Interviewer: The target is a VapC45 PIN like domain-containing protein from Actinomycetota: MIFVDASVPRSVAAEIKKARSKTVWIGDVFPLDTKDTVWLAEAGRQGWLVITRDKKIRKRPGERRVITESGAGCFVLVYREDLKKSEIAEMILSFLEEMESLFERTPRPFIYTVTKNGDFKQYRL

The starting nanobody, numbered sequentially rather than by an antibody scheme, is: QVQLVESGGGLVQAGGSLRLSCAASGSTDEFLREGWYRQAPGKQRELVAAIYLGGRIRYADSVKGRFTLSRDNAKNTVYLQMNSLKPEDTAVYYCNVFLGEDYWGQGTQVTVSS

A model of the two together, with the target as the first chain:
Amino acid sequence: MIFVDASVPRSVAAEIKKARSKTVWIGDVFPLDTKDTVWLAEAGRQGWLVITRDKKIRKRPGERRVITESGAGCFVLVYREDLKKSEIAEMILSFLEEMESLFERTPRPFIYTVTKNGDFKQYRL
Amino acid sequence: QVQLVESGGGLVQAGGSLRLSCAASGSTDEFLREGWYRQAPGKQRELVAAIYLGGRIRYADSVKGRFTLSRDNAKNTVYLQMNSLKPEDTAVYYCNVFLGEDYWGQGTQVTVSS
């Protein structure tokens, strides 16, 4: 299951779902006021492939602990430009196969950053 | 391939109570969200109450304190206890479960007369 958090628009998650039927957006599964630590814990328990733009989850101690304890596997999109929704969807779809390959091969917990150029870098937890 | 069987709707006077039931069958997977929506004539379908993944329950502001959502895991059934009913609660009530896709019951009419 691919899980897309609130930092990515619902319409972008809908585009991903056309390519991968097992895709959910956070608002379909959790109240939108749900704290990051709560949905991260559940995403780890479920074994979901997490896609987010929230690069601060790498540094906030509560979120890092939950990722470690729950065994979450997260891909953090890193880009500086204001991308249109279609451009965000294109970026994700372009690298989705590699995200899925890394999710299968990388022991959880993990955090990867993904740049617009397709550079994957594992963040040390 | 989830089947939803609804019951408990009907006509009731304002201030009265109803209990809606929704029994789910046809899936062994954990539901990612389950609950009740309603639709009044000429309005969009709106959330009434839901149990989200991890067990958190949310209510529409208009029903808080009057409606209670509960689940019987053994029967795979959710209940909506509706107390202190008002004419504005009149709508078709739909049972809903989410498993990556939405599944809907056929709807049950609730009519609250003044």

Designer: None of these binders has been made or tested, so structures and binding effects alike are predictions.

Interviewer: What's the verdict on the binder mutations E30→D, L32→T and L53→F?

Designer: Unfavourable, with weaker predicted binding. The shorter D30 loses the salt bridge to target R45 and the hydrogen bond to Q46, while T32 gives up target W48. Binder R56 also loses its polar partners. New contacts, including salt bridges elsewhere, apparently don't compensate, and the starting design remains the incumbent.

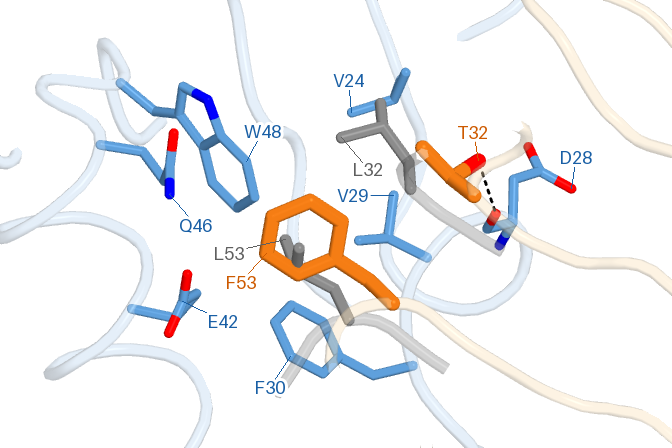
L53→F and L32→T (old side chains gray, new orange) near target D28, V29, F30 and W48 (blue). Each close-up shows one of several predicted models, with close polar atoms joined by dashes; some don't hold up in repeat predictions, and the text doesn't count them.

Interviewer: Is R33→S with Y52→N and R58→K neutral for binding?

Designer: No, it's predicted to be very detrimental. In the incumbent, R33 hydrogen-bonds to the backbone of target D28, Y52 covers target V29, F30 and P31, and R58 pairs with target D33. The variant has no reliable placement, so I can only infer that shortening these side chains removes important support.

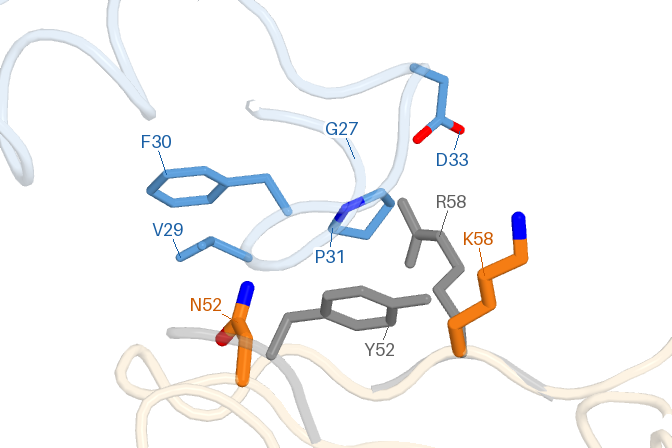
Y52→N and R58→K, overlaid on the incumbent's pose, near target V29, F30, P31 and D33.

Interviewer: What happens to binding with L32→V, L53→M and R58→H?

Designer: It likely drops sharply, and no convincing complex emerges. The original leucines meet a hydrophobic patch around target W48, so shape may matter as well as greasiness. Histidine, short and mostly uncharged, is also unlikely to preserve the salt bridge to target D33.

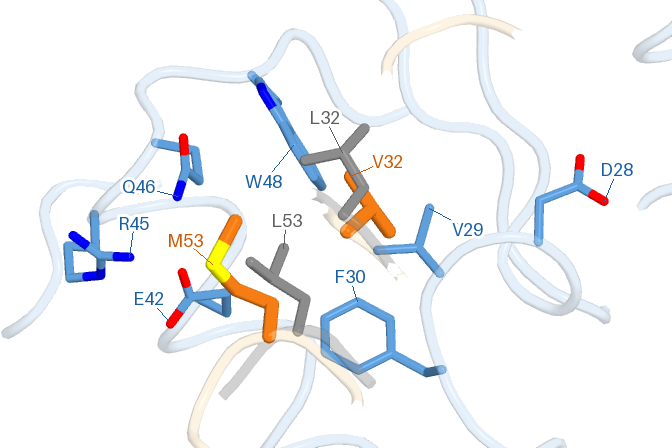
L53→M and L32→V, overlaid on the incumbent's pose, near target V29, F30 and W48.

Interviewer: If we introduce L32→I, R33→N and Y52→K, should we expect improvement?

Designer: No, expect a steep decline. The binding position becomes uncertain. Replacing the ring over target V29, F30 and P31 with a flexible, charged chain is a plausible cause, but the mutations can't be separated.

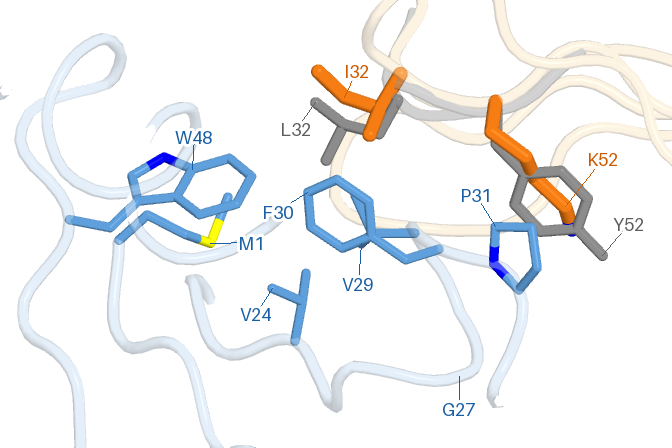
Y52→K and L32→I, overlaid on the incumbent's pose, near target V29, F30, P31 and W48.

Interviewer: After G54→L, R56→I and L99→I, how well does it bind?

Designer: Probably better than before, and this becomes the incumbent. In CDR2, L54 reaches target F30 and E42, where glycine makes no lasting contact. I56 trades polar bonds to target D33 and T34 for contact with P31, while I99 stays off the interface. Wider hydrophobic coverage may outweigh the losses, which include binder E30's salt bridge and L32's contact with target W48.

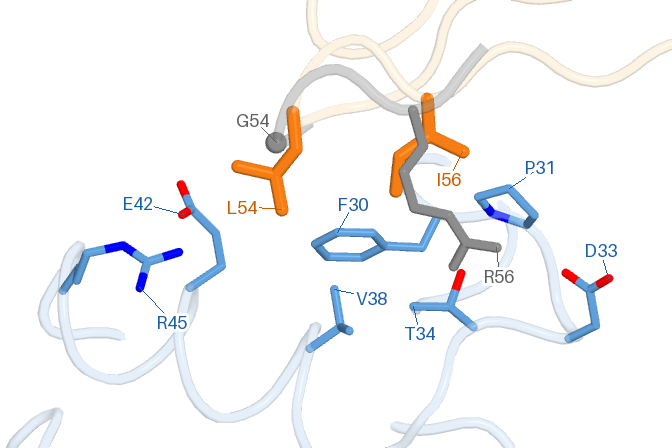
R56→I and G54→L near target F30, P31, D33 and E42.

Interviewer: Is the L53→F, L54→F, F98→K variant stronger than the incumbent?

Designer: No, it's predicted to be far weaker, without a dependable pose. In CDR3, F98 normally rests against target V24, D28 and V29. Lysine probably suits those valines poorly, and adjacent phenylalanines may crowd CDR2.

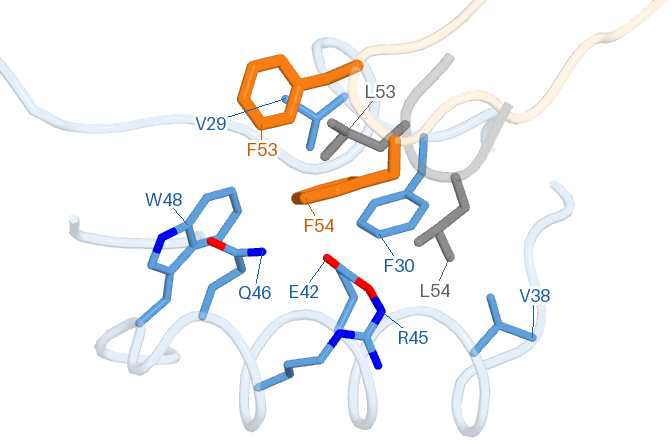
L54→F and L53→F near target V29, F30, E42 and W48.

Interviewer: What's the verdict on L54→N, R58→F and G100→W?

Designer: Unfavourable, with lower expected affinity. N54 loses target F30, while F58 forfeits the salt bridge to target D33 and only grazes P31. W100 keeps its backbone hydrogen bond to target K17 and adds contacts with M1, K22 and V24, so the CDR2 losses may be outweighing a local gain.

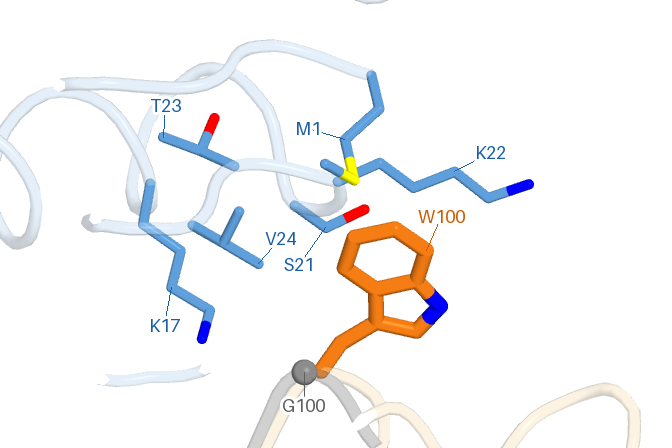
G100→W near target M1, K17, K22 and V24.

Interviewer: Is R33→H with Y52→H and L54→F a neutral change?

Designer: No, it's computed to be severely detrimental, and the new contacts can't be trusted. Histidine may be too short at 33 to reach the backbone of target D28, and too small and polar to replace Y52.

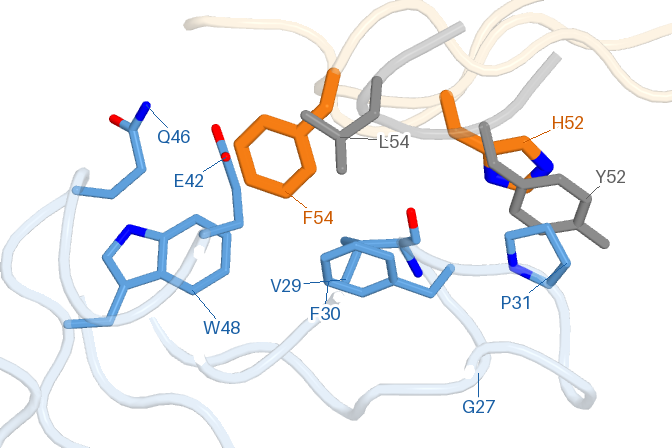
L54→F and Y52→H near target V29, F30, P31 and E42.

Interviewer: What happens to binding with R33→S, Y52→Q and L53→V?

Designer: It likely falls a long way, with no settled pose. Side chains facing target D28 through P31 all shrink. Replacing binder R33 and Y52 together repeatedly goes badly, though that doesn't tell us which matters more.

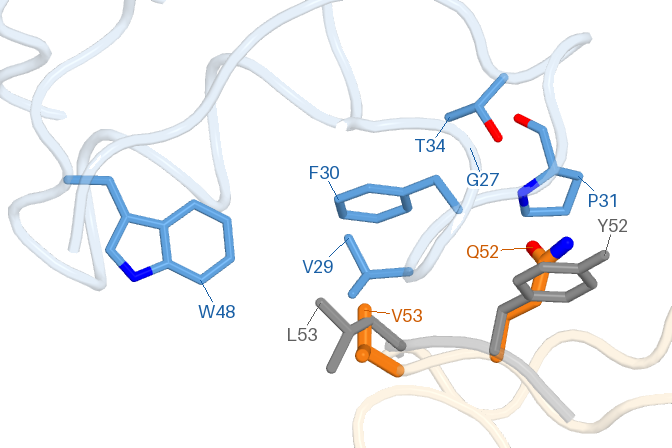
Y52→Q and L53→V, overlaid on the incumbent's pose, near target V29, F30, P31 and W48.

Interviewer: If we introduce G100→F alone, should the binder improve?

Designer: Yes, a large improvement is expected, and it's carried forward. The backbone hydrogen bond to target K17 survives, and the ring now lies against target M1, K22 and V24. It probably covers nonpolar surface that glycine leaves bare, including the hydrocarbon stretch of that K22 side chain.

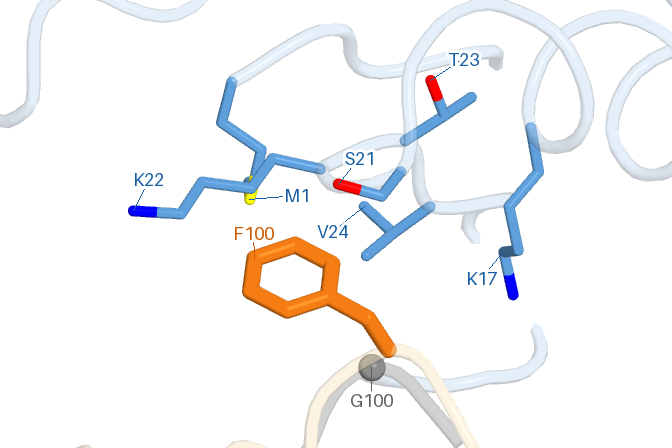
G100→F near target M1, K17, K22 and V24.

Interviewer: After T28→D, how well does it bind?

Designer: Probably about as well as before. Neither residue at this CDR1 position steadily engages the target, and the incumbent stays.

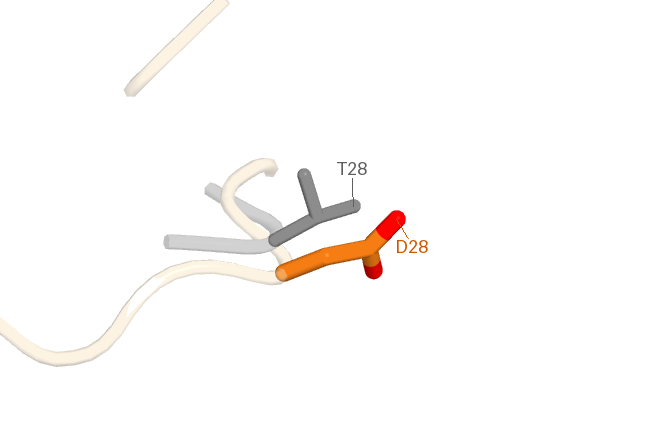
T28→D, with no target residue close enough to draw.

Interviewer: Is the L32→V, L53→V, R58→T variant stronger than the incumbent?

Designer: No, it's modelled as much weaker. V32 still touches target V29. V53 keeps its backbone hydrogen bond to that residue but swaps target W48 for E42. T58 loses the salt bridge to target D33, and binder L54 slips off target F30. The shorter CDR2 side chains seem to lack the necessary reach.

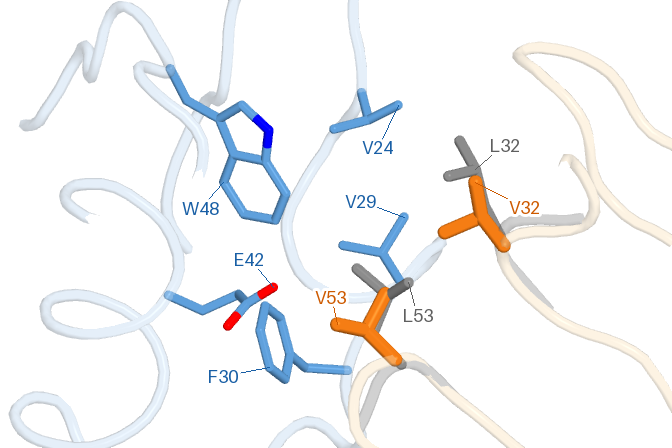
L53→V and L32→V near target V29, F30, E42 and W48.

Interviewer: What's the verdict on G55→D?

Designer: Neutral, with predicted binding essentially unchanged. Although it sits in CDR2, position 55 makes no persistent target contact either way. Glycine stays.

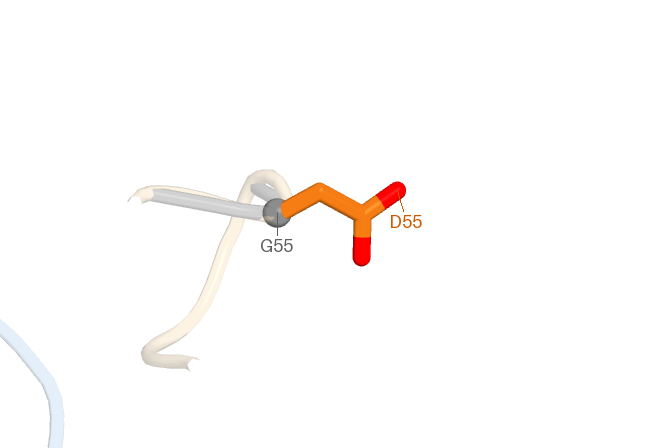
G55→D, with no target residue near enough to show.

Interviewer: Is L53→F neutral on its own?

Designer: No, it's predicted to be detrimental. Phenylalanine retains the backbone bond and the contacts with target V29, F30 and W48, and adds E42. Those contacts don't explain the decline, though the rigid ring may fit less comfortably than leucine.

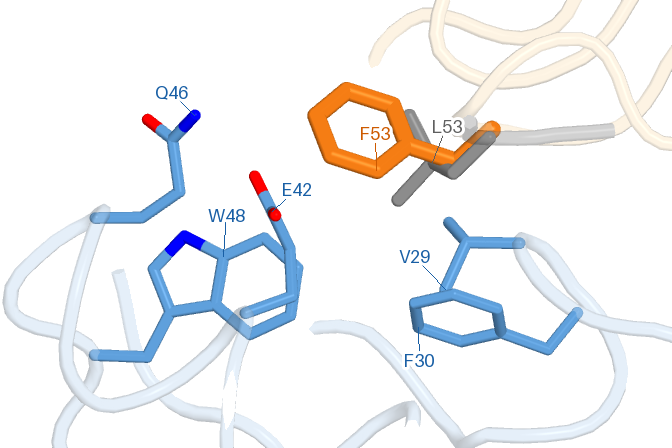
L53→F near target V29, F30, E42 and W48.

Interviewer: What happens to binding with T28→D, L32→K and E34→M?

Designer: It likely goes up, and all three CDR1 mutations join the incumbent. K32 keeps target V29 and reaches V24, presumably with its long hydrocarbon stem, while binder D29 gains a salt bridge to target K22. Binder D28 and M34 make no stable target contact. T28→D is neutral alone, which points toward the other mutations or the combination.

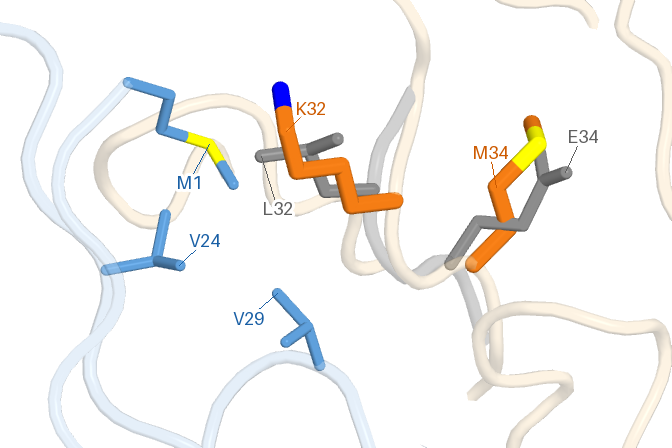
L32→K and E34→M near target M1, V24 and V29.

Interviewer: If we introduce K32→E, I56→L and F98→V, should we expect improvement?

Designer: No, expect a large decline, with no credible docking position. Binder K32 and F98 both meet target V24 and V29, so a carboxylate and a small valine may undermine the same patch. The effect of L56 near target P31 can't be isolated.

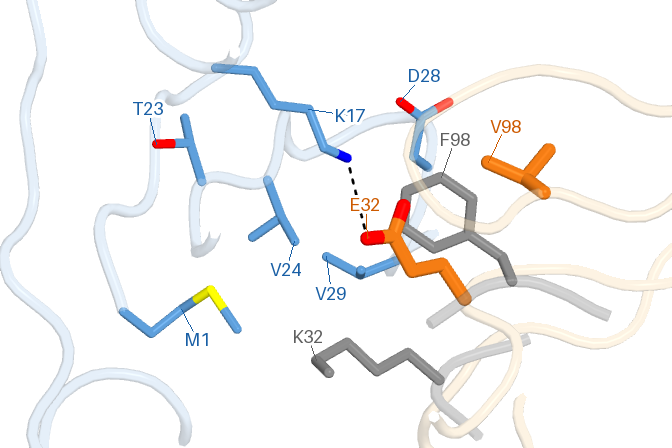
K32→E and F98→V near target V24, D28 and V29.

Interviewer: After L53→V, R58→K and F98→M, how well does it bind?

Designer: Probably far less well. K58 preserves the contacts with target P31 and D33. However, V53 again loses target W48, and M98 keeps target D28 but loses V24 and V29. Lost hydrophobic contact is the likelier explanation.

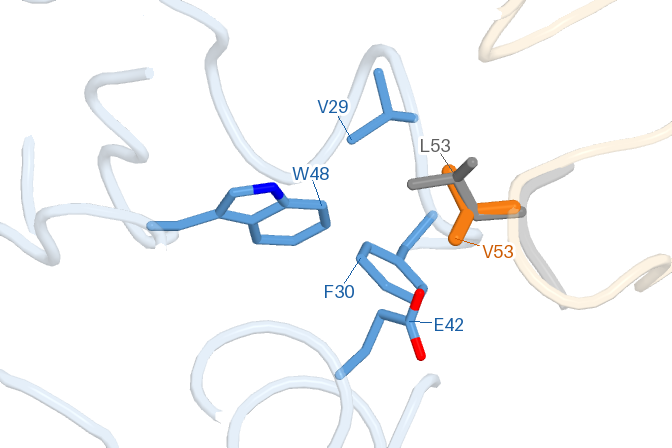
L53→V near target V29, F30, E42 and W48.

Interviewer: Is the K32→Y variant stronger than the incumbent?

Designer: No, it's predicted to be weaker, so lysine stays. Tyrosine keeps target V24 and V29 and adds M1, so the contacts alone don't account for the result.

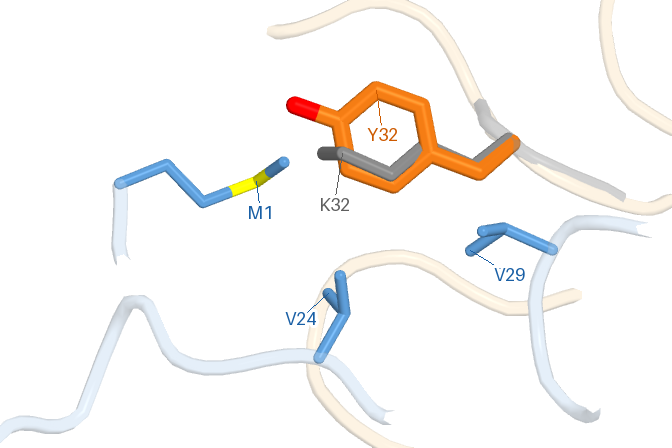
K32→Y near target M1, V24 and V29.

Interviewer: Which design comes out best overall?

Designer: The one carrying T28→D, L32→K, E34→M, G54→L, R56→I, L99→I and G100→F. It has a confidently modelled interface and far better predicted binding than the start: QVQLVESGGGLVQAGGSLRLSCAASGSDDEFKRMGWYRQAPGKQRELVAAIYLLGIIRYADSVKGRFTLSRDNAKNTVYLQMNSLKPEDTAVYYCNVFIFEDYWGQGTQVTVSS

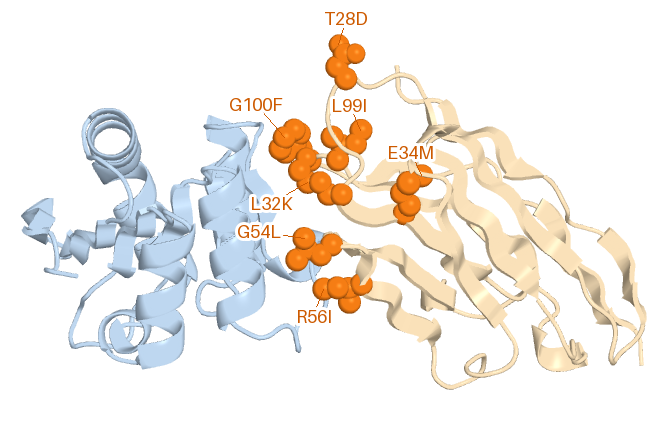
The final complex, with the target pale blue, the binder pale orange and the mutated side chains as orange spheres.

Interviewer: So what does this target want from a binder?

Designer: The predictions favour well-fitted hydrophobic coverage of two neighbouring patches. Around target V29, F30, P31 and W48, that means binder Y52 and L53, supported by aliphatic residues at 54 and 56. Around target M1, K22 and V24, it means phenylalanines at 98 and 100, with F100 the clearest individual gain. Lysine at 32 touches both patches and is favoured over tyrosine.

They also favour keeping the surrounding polar links: binder R33 to the backbone of target D28, a positive charge at 58 for target D33, binder D29 to target K22, and the backbone bonds at 53 and 100. Avoid phenylalanine at 53, and be wary of shrinking that leucine or removing the rings at 52 and 98, although those last warnings come only from combined mutations. Adding a negative charge at 28 or 55 alone offers no predicted benefit.